# Designing a minibinder for SecB, replacement by replacement

The surface this binder covers at the outset is mainly the C-terminal tail of the preprotein translocase subunit SecB, a chaperone in bacterial protein export. The tail is modelled as an extended strand, offering backbone hydrogen bonds along its edge and a mix of hydrophobic and polar side chains. All structures and binding effects described here are predicted by computation, and none has been measured.

Target sequence: MMNLLDQFVLQHVQVSVLKAKLIHVSKDAGSQQAKVELNLTPRLMQTDSGDELPSYQVSARLSCKGGAEKDAGPKFVAQVGFEAIYQQVEGDPVDVSEFTANHASLTRQLYPLLQQELRMLLVRLGLEQIHLPFDLAAKVNSSEQDTIRISGALH

Starting binder, 92 residues: SLFARVRAIIEAEPRVPQAVKNAILAVFEDVFRRLNILSIMFEIIIERSIDAGGNTNYDIYIDMRLVYRDPNGRIYEEDASYYLPYKIPRPQ

Predicted starting complex, target first:
Amino acid sequence: MMNLLDQFVLQHVQVSVLKAKLIHVSKDAGSQQAKVELNLTPRLMQTDSGDELPSYQVSARLSCKGGAEKDAGPKFVAQVGFEAIYQQVEGDPVDVSEFTANHASLTRQLYPLLQQELRMLLVRLGLEQIHLPFDLAAKVNSSEQDTIRISGALH
Amino acid sequence: SLFARVRAIIEAEPRVPQAVKNAILAVFEDVFRRLNILSIMFEIIIERSIDAGGNTNYDIYIDMRLVYRDPNGRIYEEDASYYLPYKIPRPQ
């Protein structure tokens, strides 16, 4: 059975989100494993040419937090995100629902990149003792998503 | 009050559940409680997704530019950023 993602090339990856907050400092002698969530949000990209095979922008977000109530380690939240551009290069055009159904393959390609970025962010915060999972296959979230923006400037 | 005006803007968003709004407002309330805020610019980006267990996840990014006065009357200008992961469990 052919993996639909084999019909695509990952053309570009752009880091778009680097956010972290150290809520409580703790000097813990032991290492601890962080719990992580991966969110993948594919979006069909508008094309300037009518005859091209589809291109998808995947907004990928890897989030983690530490310092559960019983845990003596540091309390923190962190997220990294990037935008990945996938270009279909063969086969019949794949619609967004079919593309999204490949969340396991997307995770296999994207999680290592996100994990690396998240680890670097944690090191910058002095949290290098926090271990991230090597594999996230069982906990992948993949769906189309609304993004809601609320803003204001008040004086 | 300035916080009341921020609350009104956030409460006016019909696409966001109240529980998520409350989590966001707790961040702003803490900031306004700690600081004598003179002005604020803010942006909130809320990304909603459904995980494999059917739970709704909100990834909330809050950026603020604050102008505030300390107890000695000095004026400061400061950036603040917050990330809030929020999960609403699947209905049983």

The binder's first strand pairs with the tail from target D146 to L154, while its first helix and the following loop cover target I148, I150 and L154. Each candidate is made from, and compared with, the parent sequence, meaning the best design so far. Replacements are always in the binder.

1. The first candidate combines R15I, I46F and Y61H. Binder R15, in a loop, rests on target I148, I46 in the first strand pairs with that residue's backbone, and Y61 in the second strand grazes target Q79. The combination is expected to hurt and is dropped. The candidate cannot be placed on the target with confidence, so no contacts are available to explain the result or single out a replacement.

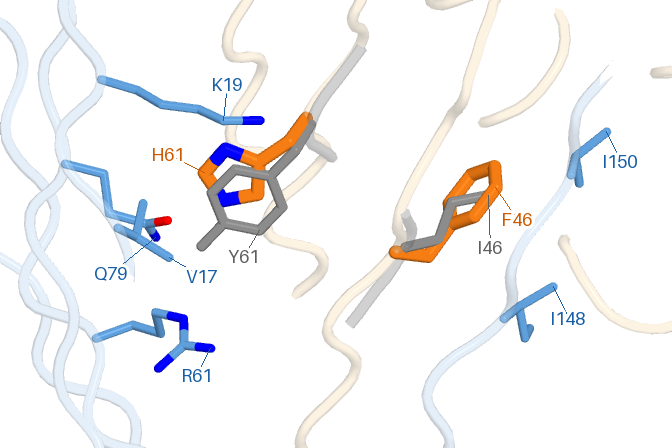
I46F and Y61H, laid onto the parent's pose near target K19, Q79, I148 and I150, with old side chains in gray, new ones in orange and target residues in blue. The close-ups each come from a single predicted structure, whose polar contacts are dashed; the description keeps to bonds found in a majority of the models.

2. Next come S39E, Y82D and K87M. Binder S39, in the first strand, lies against target H155, while Y82 and K87 in the third strand have no lasting contact with SecB. The set is predicted to be neutral, and the parent sequence stands. The new glutamate still meets H155 and the other positions remain unengaged, which may be why the changes in charge matter so little.

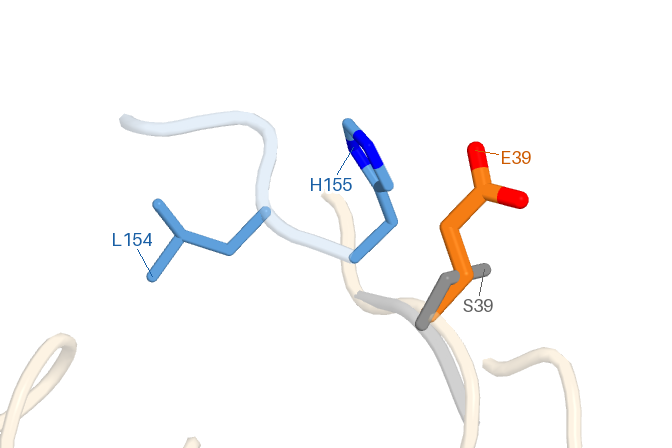
S39E beside target L154 and H155, with the parent laid onto the new pose.

3. M41E puts a charge in place of a first-strand methionine that touches target A153. The calculation has no real preference, so methionine stays. The binder moves, but glutamate also reaches A153, suggesting that this contact does not depend on methionine.

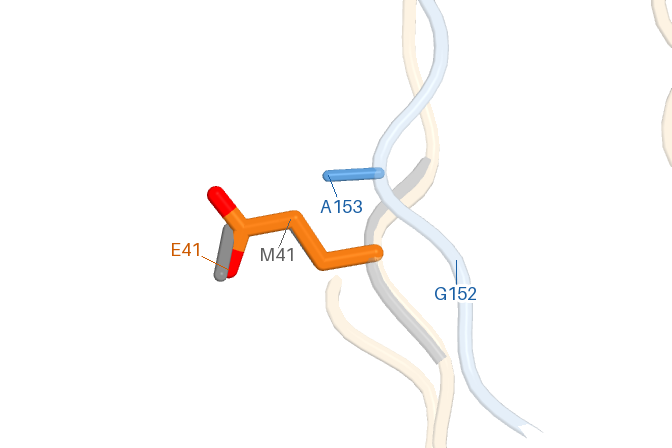
M41E near target G152 and A153, with the parent laid onto the new pose.

4. S49T adds a methyl group to a first-strand serine that brushes target S143 and Q145. It is expected to make little difference and is not kept. The binder repositions, and its E47 loses contact with target Q145. Threonine only skims target S142, E144 and Q145, so the extra methyl probably buries little surface.

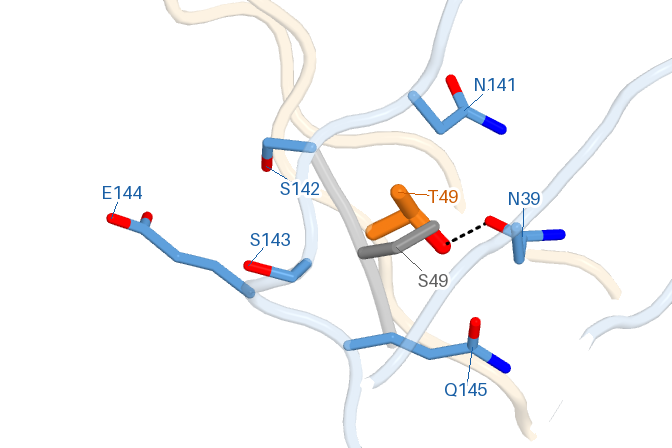
S49T near target N39 and the stretch from N141 to Q145.

5. K87R exchanges one positive side chain for another at a third-strand position with no steady partner on the target. The prediction is neutral, leaving the parent sequence as it is. Arginine finds no partner either. As the binder resettles, its R48 gains a salt bridge to target D146 and its E47 leaves target Q145, with no apparent net effect.

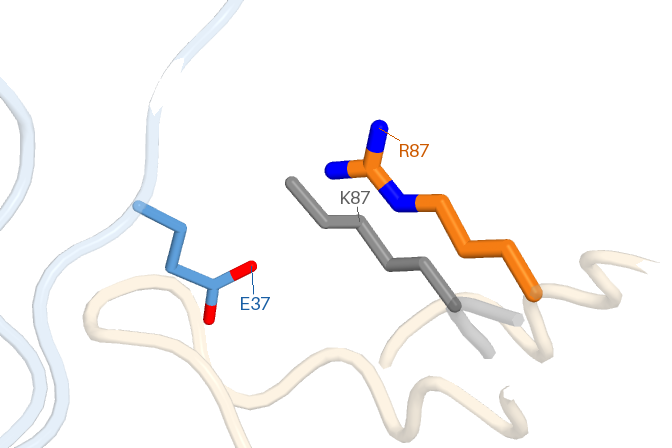
K87R shown with target E37.

6. Y82F removes the hydroxyl from a third-strand tyrosine that makes no consistent target contact. This replacement is strongly favored by the calculation and enters the parent sequence. The phenyl ring now lies against target E37, and in the adjusted pose binder R34, in the second helix, forms a salt bridge to the same glutamate. Binder R48 also nestles against target D146 and pairs with its charge, while binder E47 leaves target Q145. A fully nonpolar ring may sit more easily on the methylene groups of E37, drawing this side of the binder in. That would fit the failure of both tyrosine and aspartate to make the contact.

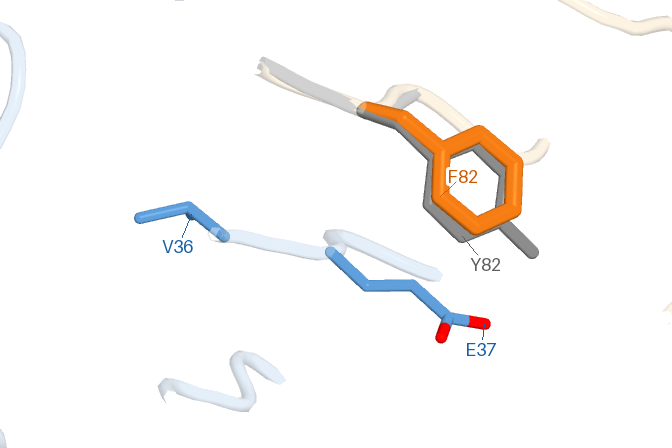
Y82F beside target V36 and E37, with the parent laid onto the new pose.

7. I44D and E77Y arrive together. Binder I44, in the first strand, meets target I150 through both backbone and side chain, and E77, in the third, hydrogen-bonds to target S97. The pair is predicted to be highly deleterious and is discarded. Aspartate keeps only the backbone pairing, and tyrosine has no stable contact. The binder shifts, gaining some contacts but losing others, including the salt bridge from its R34 to target E37. A negative charge beside hydrophobic I150 is a plausible cause, although the two replacements are not tested separately.

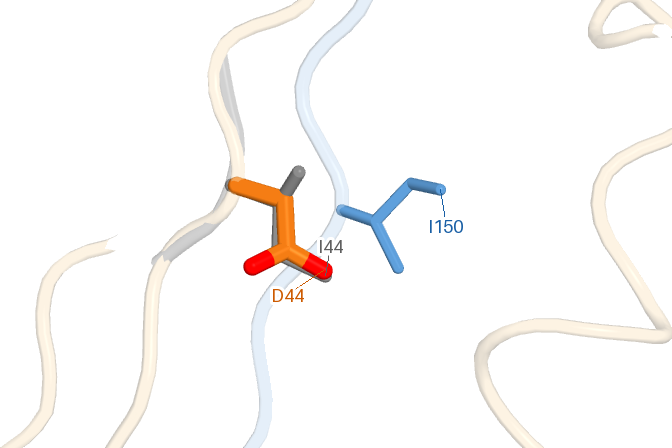
I44D next to target I150, with the parent laid onto the new pose.

8. R48V shortens a first-strand arginine that holds target D146 by backbone pairing, side-chain contact and a salt bridge. It is expected to hurt a great deal, so arginine remains. Valine preserves only the backbone bond. The binder also moves, separating its R34 from target E37 and its R65 from target S97 and T100. A long, positive side chain likely suits the acidic D146 and may steady the whole pose, since gaining the salt bridge in candidate 5 brings no predicted benefit.

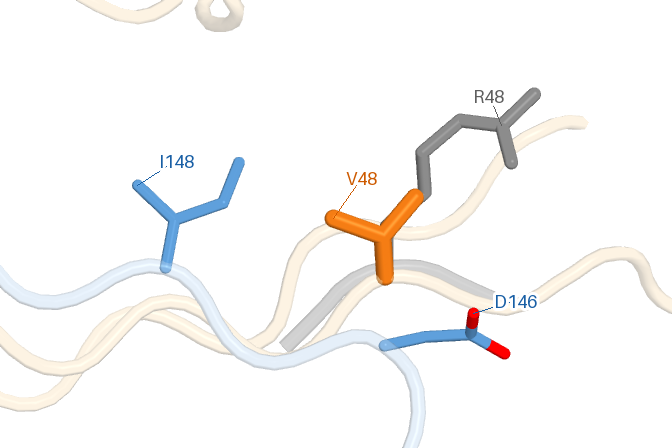
R48V near target D146 and I148, with the parent laid onto the new pose.

9. D79F and S81L make two third-strand positions hydrophobic. Binder D79 pairs with the backbone of target L40 and touches H103, while binder S81 pairs with the backbone of target L38. The calculation favors this candidate, and both replacements are carried forward. The backbone bonds persist, and now phenylalanine lies against target L40 and H103, and leucine against L38 and L136. Covering this leucine-rich patch probably outweighs the losses elsewhere, among them the hydrogen bond from binder E77 to target S97. The share due to each replacement is unknown.

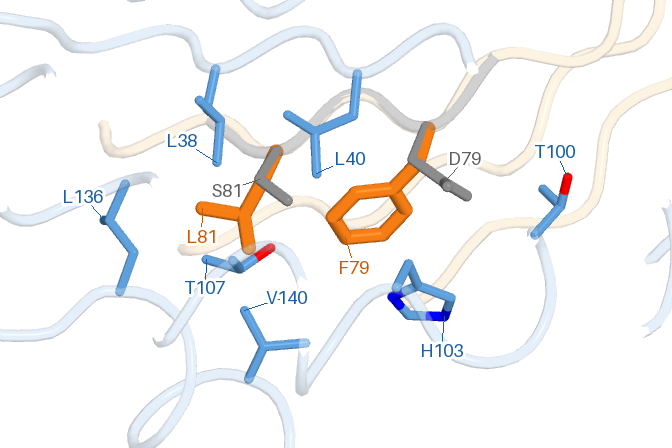
D79F and S81L among target L38, L40, H103 and L136.

10. This candidate carries E47N, E78Q and A80S. Binder E47, in the first strand, forms a salt bridge with target K139 but also sits near the like charge of target E144. In the third strand, E78 hydrogen-bonds to target N39 and T41, and A80 just reaches target L38 and N39. Together the replacements are expected to help, and all three join the parent sequence. Asparagine hydrogen-bonds to target T147 and the backbone of K139, glutamine keeps the old bonds while fitting closer to N39, and serine adds its own bond to N39. Binder D63 now pairs with the charge of K139, and binder E77 regains target S97. Less repulsion and better hydrogen bonding may both contribute, but no single replacement can be credited.

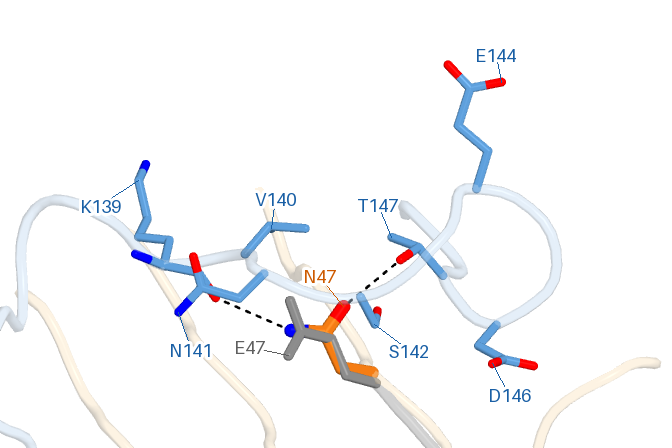
E47N near target K139, E144 and T147.

11. R5F, F42L and D63E touch three parts of the binder. R5, in the first helix, contacts target L154 and hydrogen-bonds to the backbone of H155. F42, in the first strand, lies across target I150, S151 and G152, and D63, in the second, forms a salt bridge with target K139. The predicted effect is neutral, and none is adopted. The H155 bond from position 5 and the I150 contact from position 42 disappear, while glutamate keeps the salt bridge and leans on K139. These changes may each be small, or they may cancel.

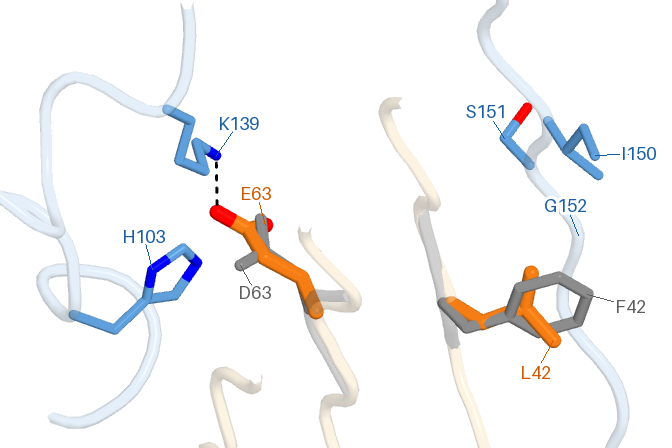
F42L and D63E with target K139, I150, S151 and G152.

12. R15G removes the loop side chain that rests on target I148. It is neither favored nor disfavored by the calculation, so the parent sequence is unchanged. Glycine scarcely reaches I148, implying that the arginine contact is dispensable, perhaps because binder E13 and V16 also cover that residue.

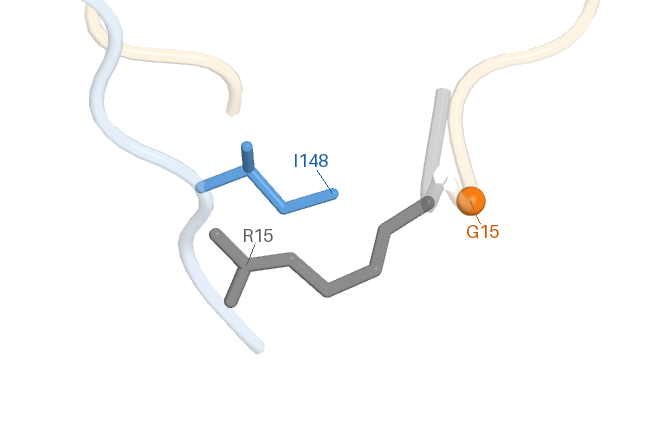
R15G beside target I148.

13. F42G strips away the first-strand ring that spans target I150 to G152. The replacement is predicted to be neutral and is not retained. The ring's contacts vanish, as does that of binder V6 with target L154, but backbone pairing with G152 survives. The pairing may be what counts here, though the contacts do not explain why losing so large a side chain costs so little.

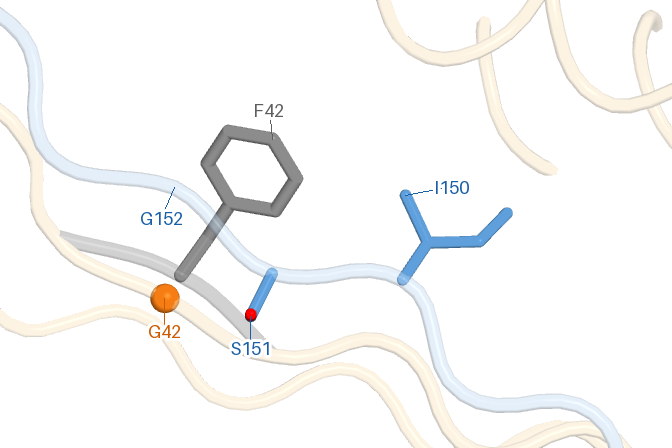
F42G alongside target I150, S151 and G152.

14. Y76S trims a third-strand tyrosine that leans on target T41. This is expected neither to help nor to hurt, and tyrosine stays. Serine makes no lasting target contact, so the ring's contact with T41 seems to be peripheral.

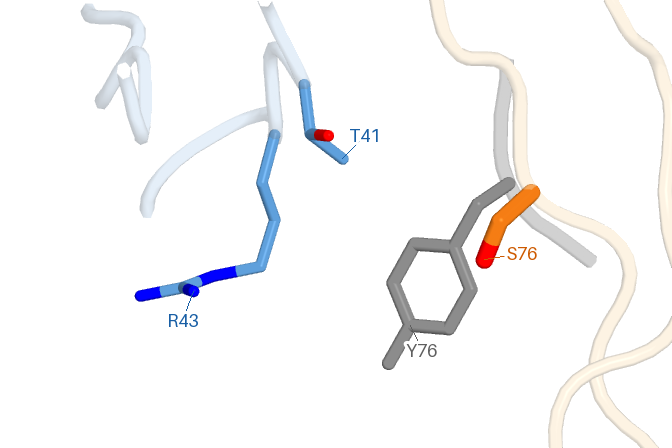
Y76S near target T41 and R43.

15. I44V takes one carbon from the first-strand isoleucine that touches target I150 and pairs with its backbone. The calculation finds essentially no change, and the parent sequence is kept. Valine holds the backbone bond but loses the side-chain contact. Binder I10 now reaches I150, while binder V6 leaves target L154. Losing the side-chain contact is therefore unlikely to explain candidate 7 alone, which points instead to the aspartate, to E77Y or to both.

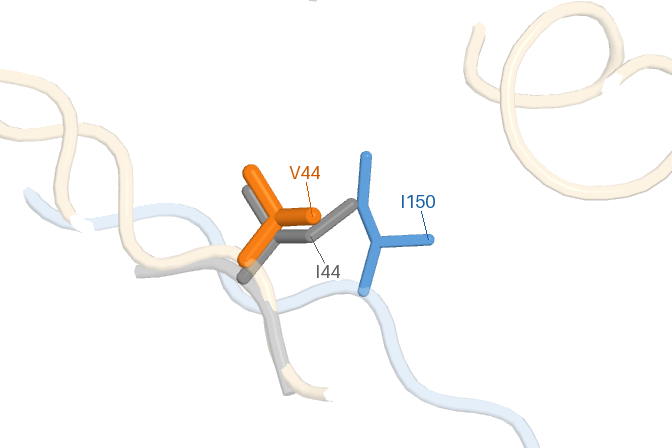
I44V next to target I150.

The best design overall is candidate 10, which carries E47N, E78Q, D79F, A80S, S81L and Y82F and is strongly favored over the start by the calculation. Its interface is predicted with confidence.

Final sequence: SLFARVRAIIEAEPRVPQAVKNAILAVFEDVFRRLNILSIMFEIIINRSIDAGGNTNYDIYIDMRLVYRDPNGRIYEQFSLFYLPYKIPRPQ

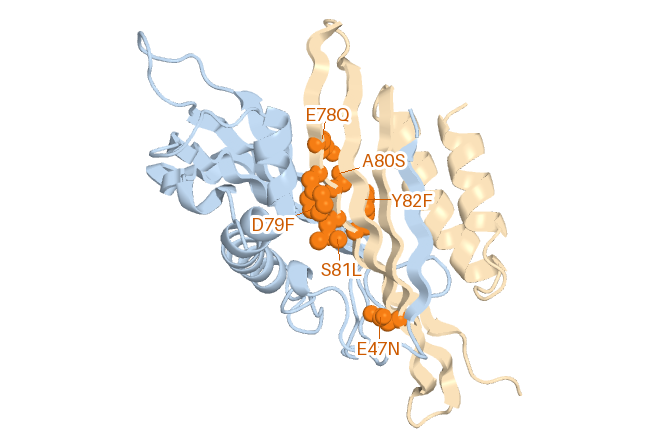
The final complex, with the target in pale blue, the binder in pale orange and the side chains that differ from the start as orange spheres.

The predictions favor a binder that pairs backbones with two strands of SecB: binder positions 40 to 48 with the tail, and 79 to 83 with target V36 to L40. Along the latter, they favor hydrophobic side chains at binder 79 and 81, facing target L40, H103 and L136, and phenylalanine at 82, against target E37. Uncharged hydrogen-bonding residues are favored as a group at binder 78 and 80, facing target N39, and at 47, beside target K139 and T147.

The calculations also favor keeping arginine at binder 48, although only its backbone bond to target D146 is evident in the final model. They tolerate smaller side chains at binder 15, 42, 44 and 76, each tried alone. They argue against valine at 48, aspartate at 44 together with tyrosine at 77, and the combination of R15I, I46F and Y61H.